# Fitting a nanobody to a helical face of FliT

The flagellar protein FliT from *Clostridium* offers a binder a chemically mixed surface. Its helices bring aromatic and aliphatic side chains together beside lysines, a glutamate and several amides. The problem is to cover the nonpolar groups without stripping water from polar neighbours that then find no partner.

The structures and binding effects described here all come from computation, not measurement. Residues are numbered sequentially along each chain, with no antibody numbering scheme.

Target sequence: MNELRNKLIKFREITLNIIDSLEKEDYDTPEKLLGQRDNIIKEINNLNYKKEEFKKIDEELELLLIEKKLQNLMVEKKAKIKQKLKKTSENKEANKNYSTKQFSTQNILNTKI

Starting nanobody: EVQLVESGGGVVQPGGSLRLSCAASGFYWSYEFFSWVRQAPGKGPEWVSSILGYMWMSLYADSVKGRFTISRDNSKNTLYLQMNSLRPEDTALYYCARDEMSNEPIKSVYSSQGTLVTVSS

Modelled complex:
């Protein structure tokens, strides 16, 4: 199943790039990459494949392990963002900069995993 | 211990829609497929659809593809099956199950009571 494998390789690369961005606390880049990831999931969902085919590819590419890492990282980073927002609201003099940060931060908080 | 409770079944006319829910309690994060299975009167179990819990990757039996949509809401620990364009042959007891992704053959680790869907005019 070359088509399934090729799409799962692309899914893996997009997911690793999201992880790298989040580790660097770059919260702007993941919005676009999450959209690309959603699109590749839709393409995969249109394919005819068996669970066993997915399992073989997962054994090679470690997709489930990478996905767990992404989900754990998102939980960690959402908690850090919430703490930063609490600290920023206690400092009212940064309101202009707060609005810019809050827009980017709100996109991450609204991201579903 | 994971408990799965299905709901949302009922009686509907051909061409109608229903949404089934499978609420999990004691649920753990899982890298396995979660599945809807149905059993029509006098028939054996038939796999309907599966979703890989973390990655939202989905599979459908040919008989339901294009009409049914499986989804999951992680914040509510709930699995859904949206059933559109229902036909009399969709009449069955529907239940959800957890499929393991081990080196062994996939097998259900939990069975439940199910929710009855009846499609009739």
């Amino acid at each position: 199943m070359n088509e399934l494998r090729n799409k799962l390789i692309k899914f893996r690369e997009i997911t690793l790039n999201i992880i790298d961005s989040l580790e660097k606390e770059d919260y702007d880049t993941p919005e676009k990459l999450l959209g690309q990831r959603d699109n590749i999931i839709k393409e995969i969902n249109n394919l005819n494949y068996k669970k066993e085919e997915f399992k073989k590819i997962d054994e090679e590419l470690e997709l489930l392990l990478i996905e767990k890492k992404l989900q754990n990282l998102m939980v960690e980073k959402k908690a850090k963002i919430k703490q930063k927002l609490k600290k920023t609201s206690e400092n009212k003099e940064a309101n202009k900069n707060y609005s810019t940060k809050q827009f980017s931060t709100q996109n991450i908080l609204n991201t579903k995993i | 211990e994971v408990q799965l409770v299905e709901s949302g079944g009922g009686v509907v006319q051909p061409g109608g829609s229903l949404r089934l829910s499978c609420a999990a309690s004691g649920f753990y994060w899982s890298y396995e497929f979660f599945s809807w299975v149905r059993q029509a009167p006098g028939k054996g179990p038939e796999w309907v659809s599966s979703i890989l819990g973390y990655m939202w990757m989905s599979l459908y039996a040919d008989s339901v593809k294009g009409r049914f949509t499986i989804s999951r809401d992680n914040s509510k620990n709930t699995l859904y099956l949206q059933m559109n364009s229902l036909r009399p042959e969709d009449t069955a007891l529907y239940y959800c199950a957890r499929d393991e992704m081990s080196n062994e053959p996939i097998k259900s680790v939990y069975s439940s009571q199910g929710t009855l869907v009846t499609v009739s005019s």

In the starting model, binder Phe33, Leu52, Met55 and Met57 gather around target Phe54. Binder Ser35, Ser50 and Asp99 supply polar partners for target Lys51, while the backbone at binder Trp56 and Ser58 hydrogen-bonds to target Asn45. Each variant is made from, and compared with, the best design so far, called the parent.

## Around the target's Phe54 and Lys51

M55Y+M101V produces looser predicted binding than the parent. Binder Met55 originally lies among target Phe11, Phe54, Leu63, Leu64 and Glu67, and binder Met101 rests against target Phe54 and Lys55. A rigid tyrosine ring may fit poorly where a flexible methionine does, and valine has less reach. The variant cannot be placed reliably on the target, however, so neither explanation is established.

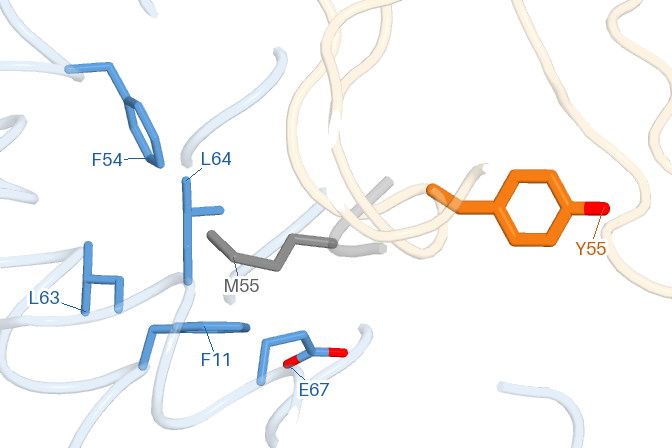
M55Y, with the variant laid onto the parent's pose, showing the old side chain in gray, the new one in orange and target Phe11, Phe54, Leu63, Leu64 and Glu67 in blue. Throughout, dashed lines are the polar contacts of just the one model drawn; some don't hold up in repeat predictions, and the text doesn't count them.

Y31F+F33T underperforms the parent in the prediction. In the parent, binder Tyr31 touches target Leu64 and Lys68, and binder Phe33 touches target Lys51 and Phe54. One replacement removes a hydroxyl and the other an entire ring. The ring seems the greater loss, but the two change together and their new contacts are uncertain.

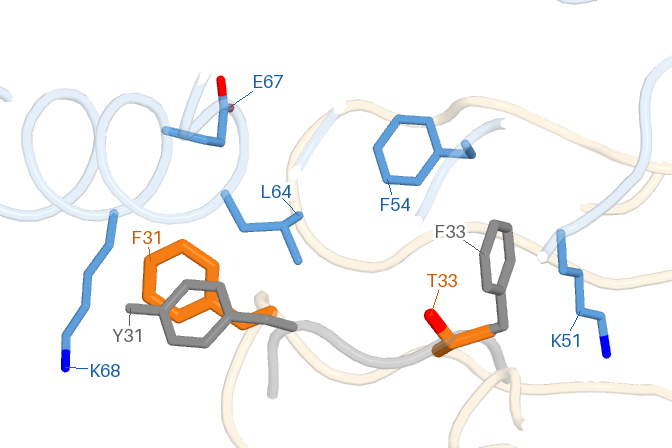
Y31F+F33T laid onto the parent's pose, with target Lys51, Phe54, Leu64, Glu67 and Lys68.

S50F+Y54D is probably indistinguishable from the parent in predicted binding and is not carried forward. Phenylalanine cannot form the hydrogen bond between binder Ser50 and target Lys51. Aspartate introduces a negative charge where binder Tyr54 lies against target Glu67 and Gln71. Both replacements look costly, and with no dependable model of this complex, the contacts do not explain why the pair is tolerated.

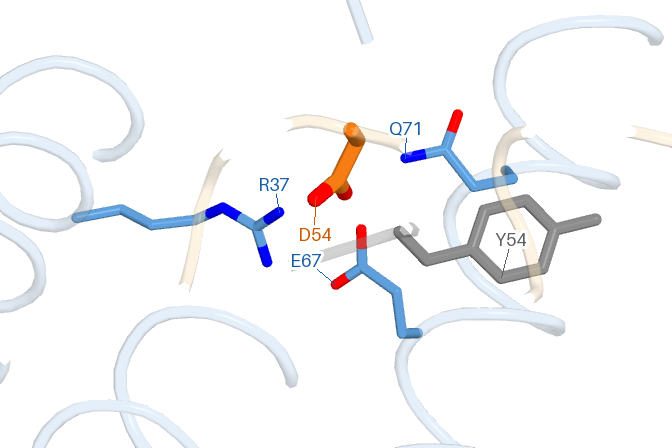
Y54D with target Arg37, Glu67 and Gln71.

F33L+S58R leaves the binder's predicted hold looser than the parent's. Leucine offers target Lys51 and Phe54 less surface than the ring of binder Phe33 does. Arginine puts a long, charged chain where the small binder Ser58 hydrogen-bonds to target Asn45 through both backbone and side chain. Either change could contribute, and the variant's position on the target is unresolved.

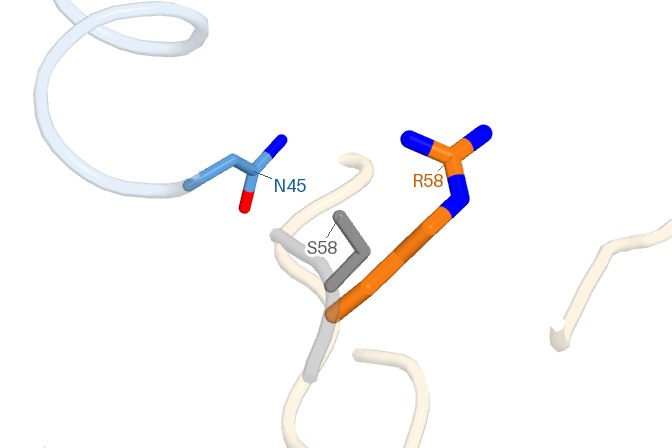
S58R with target Asn45.

F33W+Y54L produces tighter predicted binding, and this variant becomes the parent. Binder Trp33 keeps the contacts with target Lys51 and Phe54 and also reaches target Tyr49. Binder Leu54 touches target Glu67 and Gln71 just as tyrosine does, so those contacts need no ring. Elsewhere, the backbone of binder Ser102 gains a hydrogen bond to target Lys51. The broad indole plausibly covers the lysine and its aromatic neighbours more fully, although the gain belongs to the pair.

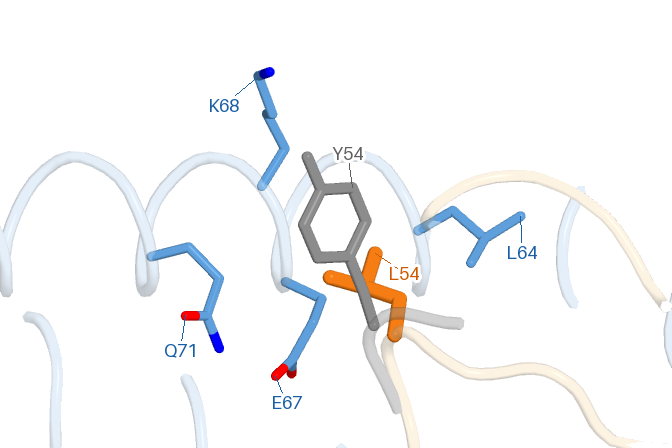
Y54L with target Leu64, Glu67, Lys68 and Gln71.

## The nonpolar patch and its charged border

M55Q+S58E is computed to underperform the new parent. Binder Gln55 retains contact with target Glu67 but loses Phe11, Phe54, Leu63 and Leu64. Binder Glu58 preserves the backbone hydrogen bond to target Asn45 and also leans against that residue. The lost packing points toward position 55: glutamine is about as long as methionine, but its amide needs polar partners that these hydrocarbon side chains cannot supply.

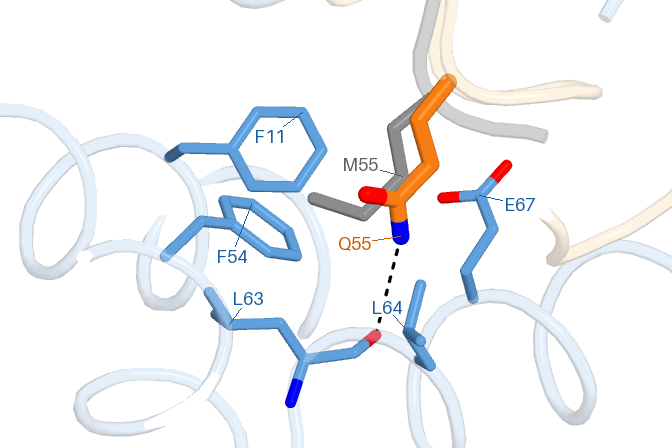
M55Q with target Phe11, Phe54, Leu63, Leu64 and Glu67.

Y31D+P105D is expected to bind more tightly than the parent, and both replacements are carried forward. Binder Tyr31 by now touches only target Lys68. Aspartate keeps that contact and adds a salt bridge, a likely source of the gain. Binder position 105 makes no lasting contact as either proline or aspartate, though an indirect effect cannot be excluded.

The interface also shifts. Binder Leu54 picks up target Leu64 and Lys68, binder Met57 picks up target Tyr49, and binder Ser102 loses its backbone hydrogen bond to target Lys51.

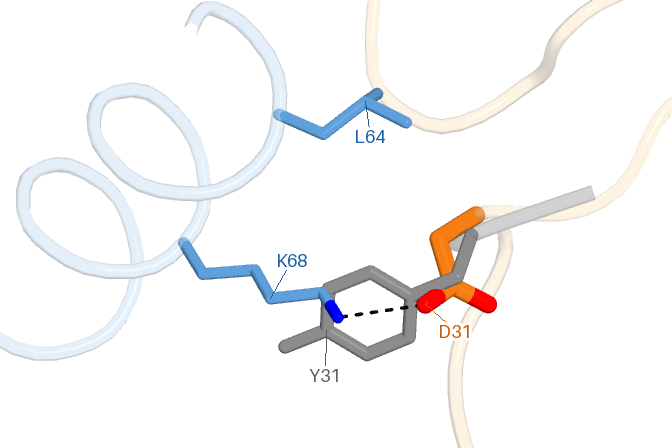
Y31D with target Leu64 and Lys68.

S50Y+M55I leaves the modelled hold far looser than the parent's. Binder Tyr50 rests against target Lys51 without serine's hydrogen bond. Binder Ile55, shorter than methionine and branched near the backbone, keeps target Phe11, Leu64 and Glu67 but misses Phe54 and Leu63. Binder Ser35 and Trp56 lose their hydrogen bonds to target Lys51 and Asn45, respectively, and binder Trp33 leaves target Tyr49. Although binder Leu59 gains contact with target Lys51, such scattered losses suggest that the whole nanobody seats less well.

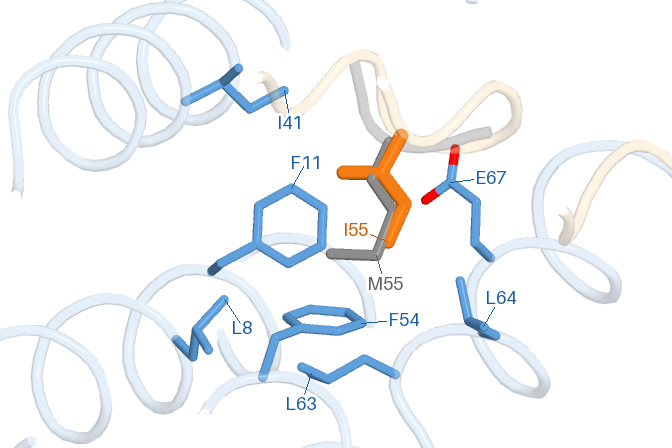
M55I with target Leu8, Phe11, Ile41, Phe54, Leu63, Leu64 and Glu67.

S50Q+M55Y produces far looser predicted binding than the parent. Glutamine can form hydrogen bonds, but it may be too long to meet target Lys51 as binder Ser50 does. Tyrosine at binder position 55 again accompanies a loss, consistent with a poor fit in the patch around target Phe11 and Leu63. Both readings are tentative because no reliable bound arrangement emerges.

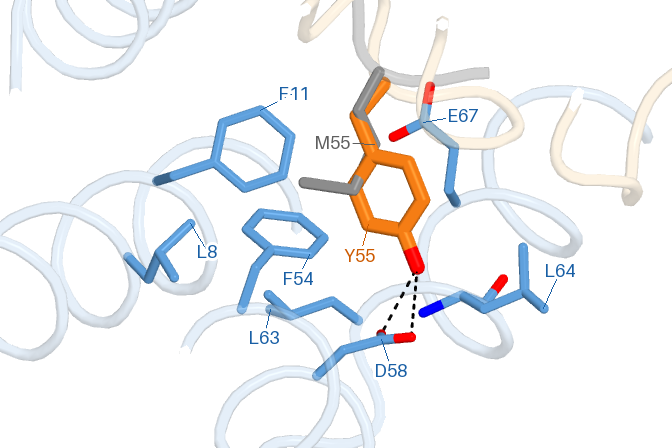
M55Y with target Leu8, Phe11, Phe54, Asp58, Leu63, Leu64 and Glu67.

S50W+L59V falls far below the parent in predicted binding. Tryptophan cannot accept a hydrogen bond from target Lys51 as binder Ser50 can, and valine shortens the side chain with which binder Leu59 meets target Tyr49. The new contacts are uncertain. Crowding is possible, but bulk at position 50 cannot be the whole explanation, since the variant with phenylalanine there matches its own parent.

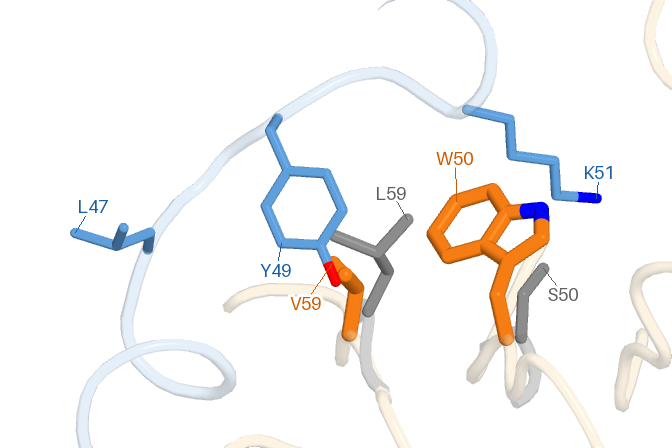
S50W+L59V with target Leu47, Tyr49 and Lys51.

## From the target's Ile41 across to Lys68

M57L+M101D is expected to bind more tightly than the parent and takes its place. Binder Met57 touches target Ile44, Tyr49 and Phe54, and leucine exchanges the Tyr49 contact for one with Ile41. Its branched tip may nest better against the isoleucines. Binder Met101 only grazes target Lys51 at this stage, so little packing is sacrificed for Asp101, which has no persistent partner and may be better suited to water. Binder Trp33 also loses target Tyr49, suggesting that this contact is dispensable. Neither replacement can be credited alone.

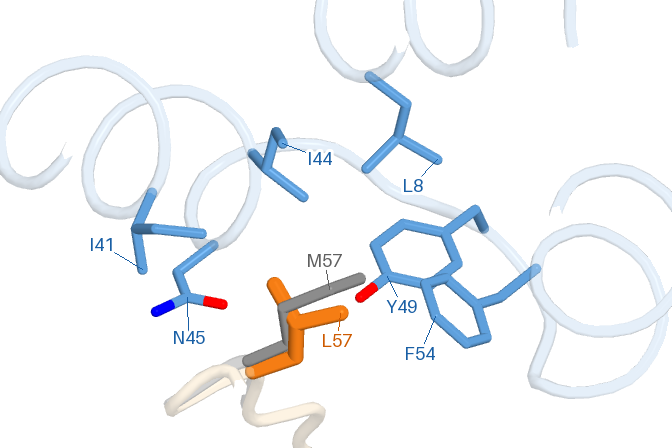
M57L with target Leu8, Ile41, Ile44, Asn45, Tyr49 and Phe54.

M55L+S102D leaves the predicted hold about as it was, and the parent is retained. Binder Leu55 loses target Leu63 but keeps Phe11, Phe54, Leu64 and Glu67. Binder Asp102 just brushes target Lys55, whereas serine has no stable contact. Leucine thus appears to be a workable substitute for methionine, perhaps because, unlike isoleucine, it still reaches target Phe54.

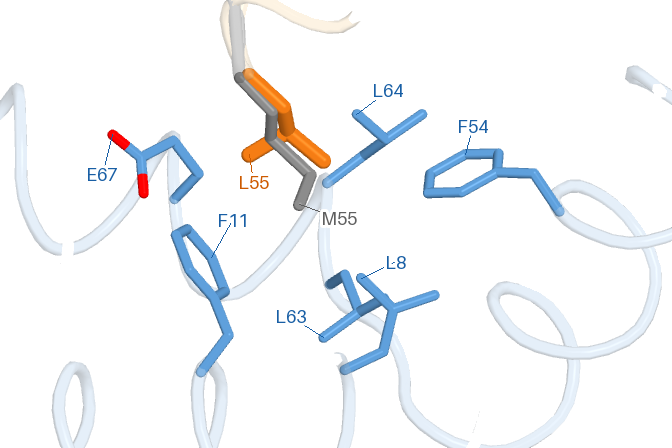
M55L with target Leu8, Phe11, Phe54, Leu63, Leu64 and Glu67.

D31Q+W33S produces far looser computed binding than the parent. Neutral glutamine cannot reproduce the salt bridge from binder Asp31 to target Lys68, and serine lacks the surface that binder Trp33 lays against target Lys51 and Phe54. Losing both features would account for the decline, though the variant's geometry is too uncertain to confirm this.

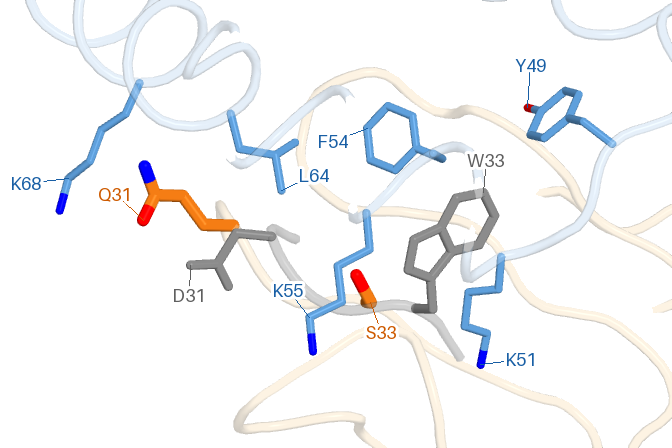
D31Q+W33S with target Tyr49, Lys51, Phe54, Lys55, Leu64 and Lys68.

L57I+S58A is predicted to underperform the parent by a wide margin. Binder Ile57 keeps target Phe54 but loses Ile41 and Ile44, while binder Ala58 preserves the backbone hydrogen bond to target Asn45. Binder Asp31 gains contact with target Leu64, and binder Lys65 bonds to the backbone of target Leu47, without making up the difference. Leucine and isoleucine are isomers, so the lost packing suggests that the position of the branch matters here. Removal of the serine hydroxyl may also contribute.

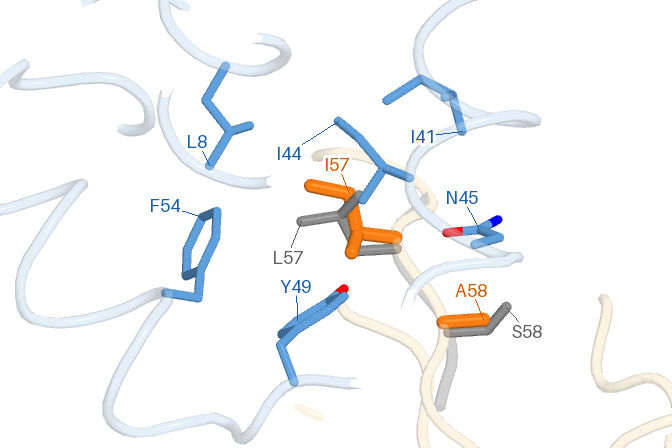
L57I+S58A with target Leu8, Ile41, Ile44, Asn45, Tyr49 and Phe54.

L52V+L57T is expected to bind far more loosely than the parent. Binder Leu52 spans target Phe54 and Leu64, and binder Leu57 spans target Ile41, Ile44 and Phe54. Both replacements are shorter and branch at the beta carbon, and threonine adds a hydroxyl to a nonpolar setting. Insufficient reach is a reasonable inference, although no trustworthy model shows the new contacts.

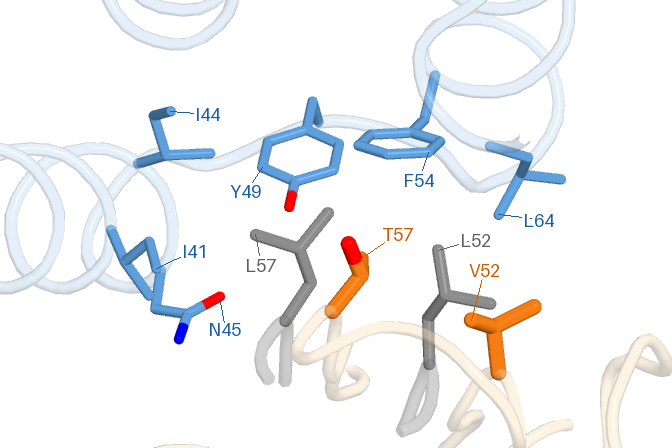
L52V+L57T with target Ile41, Ile44, Asn45, Tyr49, Phe54 and Leu64.

## Along the target helix bearing Glu67 and Gln71

S30N+N103G leaves the modelled hold essentially unchanged and is not adopted. Binder Ser30 has no regular partner, and asparagine makes only a glancing contact with target Gln71. Binder position 103 has no steady contact before or after. Binder Leu52 loses target Leu64 with no evident net cost. The result fits a peripheral role for both replaced positions.

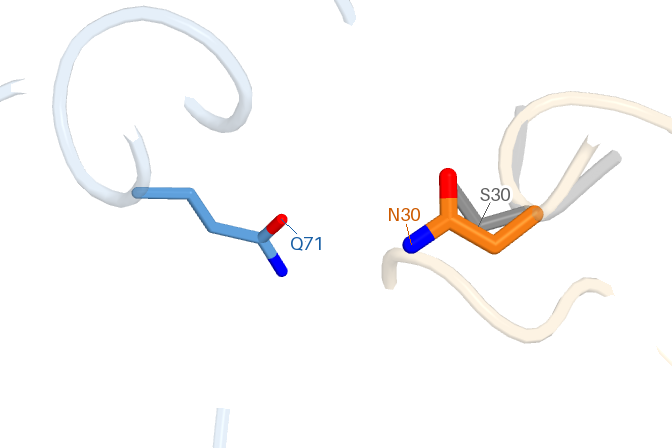
S30N with target Gln71.

M55G+L59V produces far looser predicted binding than the parent. Lacking a side chain, binder Gly55 gives up all of methionine's contacts, whereas binder Val59 still touches target Tyr49. Binder Trp56 now meets target Phe11 and Ile41, but binder Leu54 loses target Leu64 and Lys68, and binder Leu57 loses target Ile41. The likeliest reading is that Met55 both fills the nonpolar patch and helps to position its neighbours.

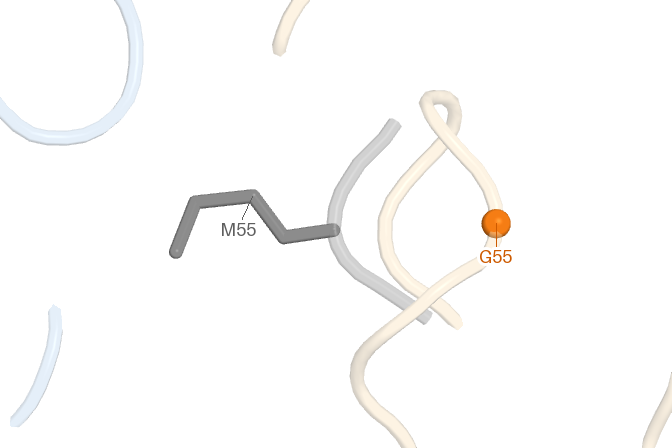
M55G, with the parent laid onto the variant's pose and no target residue near enough to be drawn.

D31W+L54R underperforms the parent in the prediction. Binder Trp31 spreads over target Leu64, Glu67 and Lys68 but forfeits the salt bridge to Lys68. Binder Arg54 forms a salt bridge with target Glu67, keeps Gln71 and reaches Ile113, while losing Leu64 and Lys68. The new interactions apparently fail to repay the old ones, perhaps because immobilizing and partly dehydrating an arginine is costly.

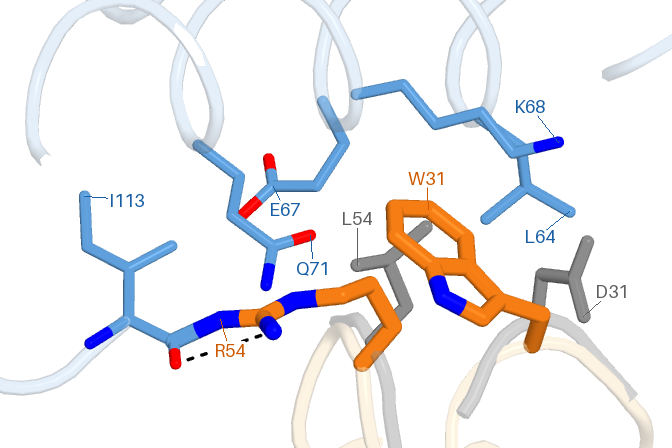
D31W+L54R with target Leu64, Glu67, Lys68, Gln71 and Ile113.

## The interface as a whole

The best design carries Y31D+F33W+Y54L+M57L+M101D+P105D. Its predicted binding is far better than that of the starting nanobody, and its interface is modelled with moderate confidence.

Final nanobody: EVQLVESGGGVVQPGGSLRLSCAASGFYWSDEWFSWVRQAPGKGPEWVSSILGLMWLSLYADSVKGRFTISRDNSKNTLYLQMNSLRPEDTALYYCARDEDSNEDIKSVYSSQGTLVTVSS

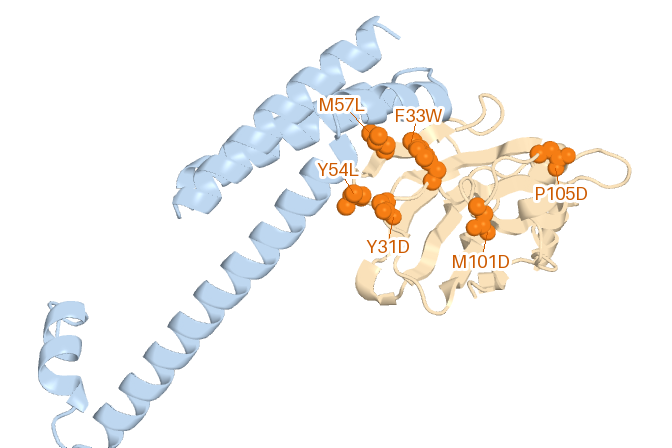
The whole final complex, with the target in pale blue, the binder in pale orange and the side chains that differ from the start as orange spheres.

The predictions favor a closely fitted nonpolar cluster around target Phe54. On the binder, this means tryptophan at 33, leucine at 52 and 57, and methionine at 55, where leucine also appears acceptable. Binder Leu54 extends the packing along the target helix from Leu64 to Gln71, and binder Leu59 covers target Tyr49.

Around that cluster, the favored design pairs binder Asp31 with target Lys68, and binder Asp99 and Ser50 with target Lys51. It keeps the backbone hydrogen bonds from binder positions 56 and 58 to target Asn45, along with the bond from binder Lys65 to target Asn48. The aspartates at binder positions 101 and 105 accompany gains but have no clear role at the interface.

The predictions disfavor smaller side chains at binder position 33, beta-branched ones at 55 and 57, and glycine, glutamine or tyrosine at 55. Replacing binder Ser50 is risky, with only the phenylalanine variant holding level. Because every replacement comes in a pair, these preferences are inferences, best supported where several variants agree.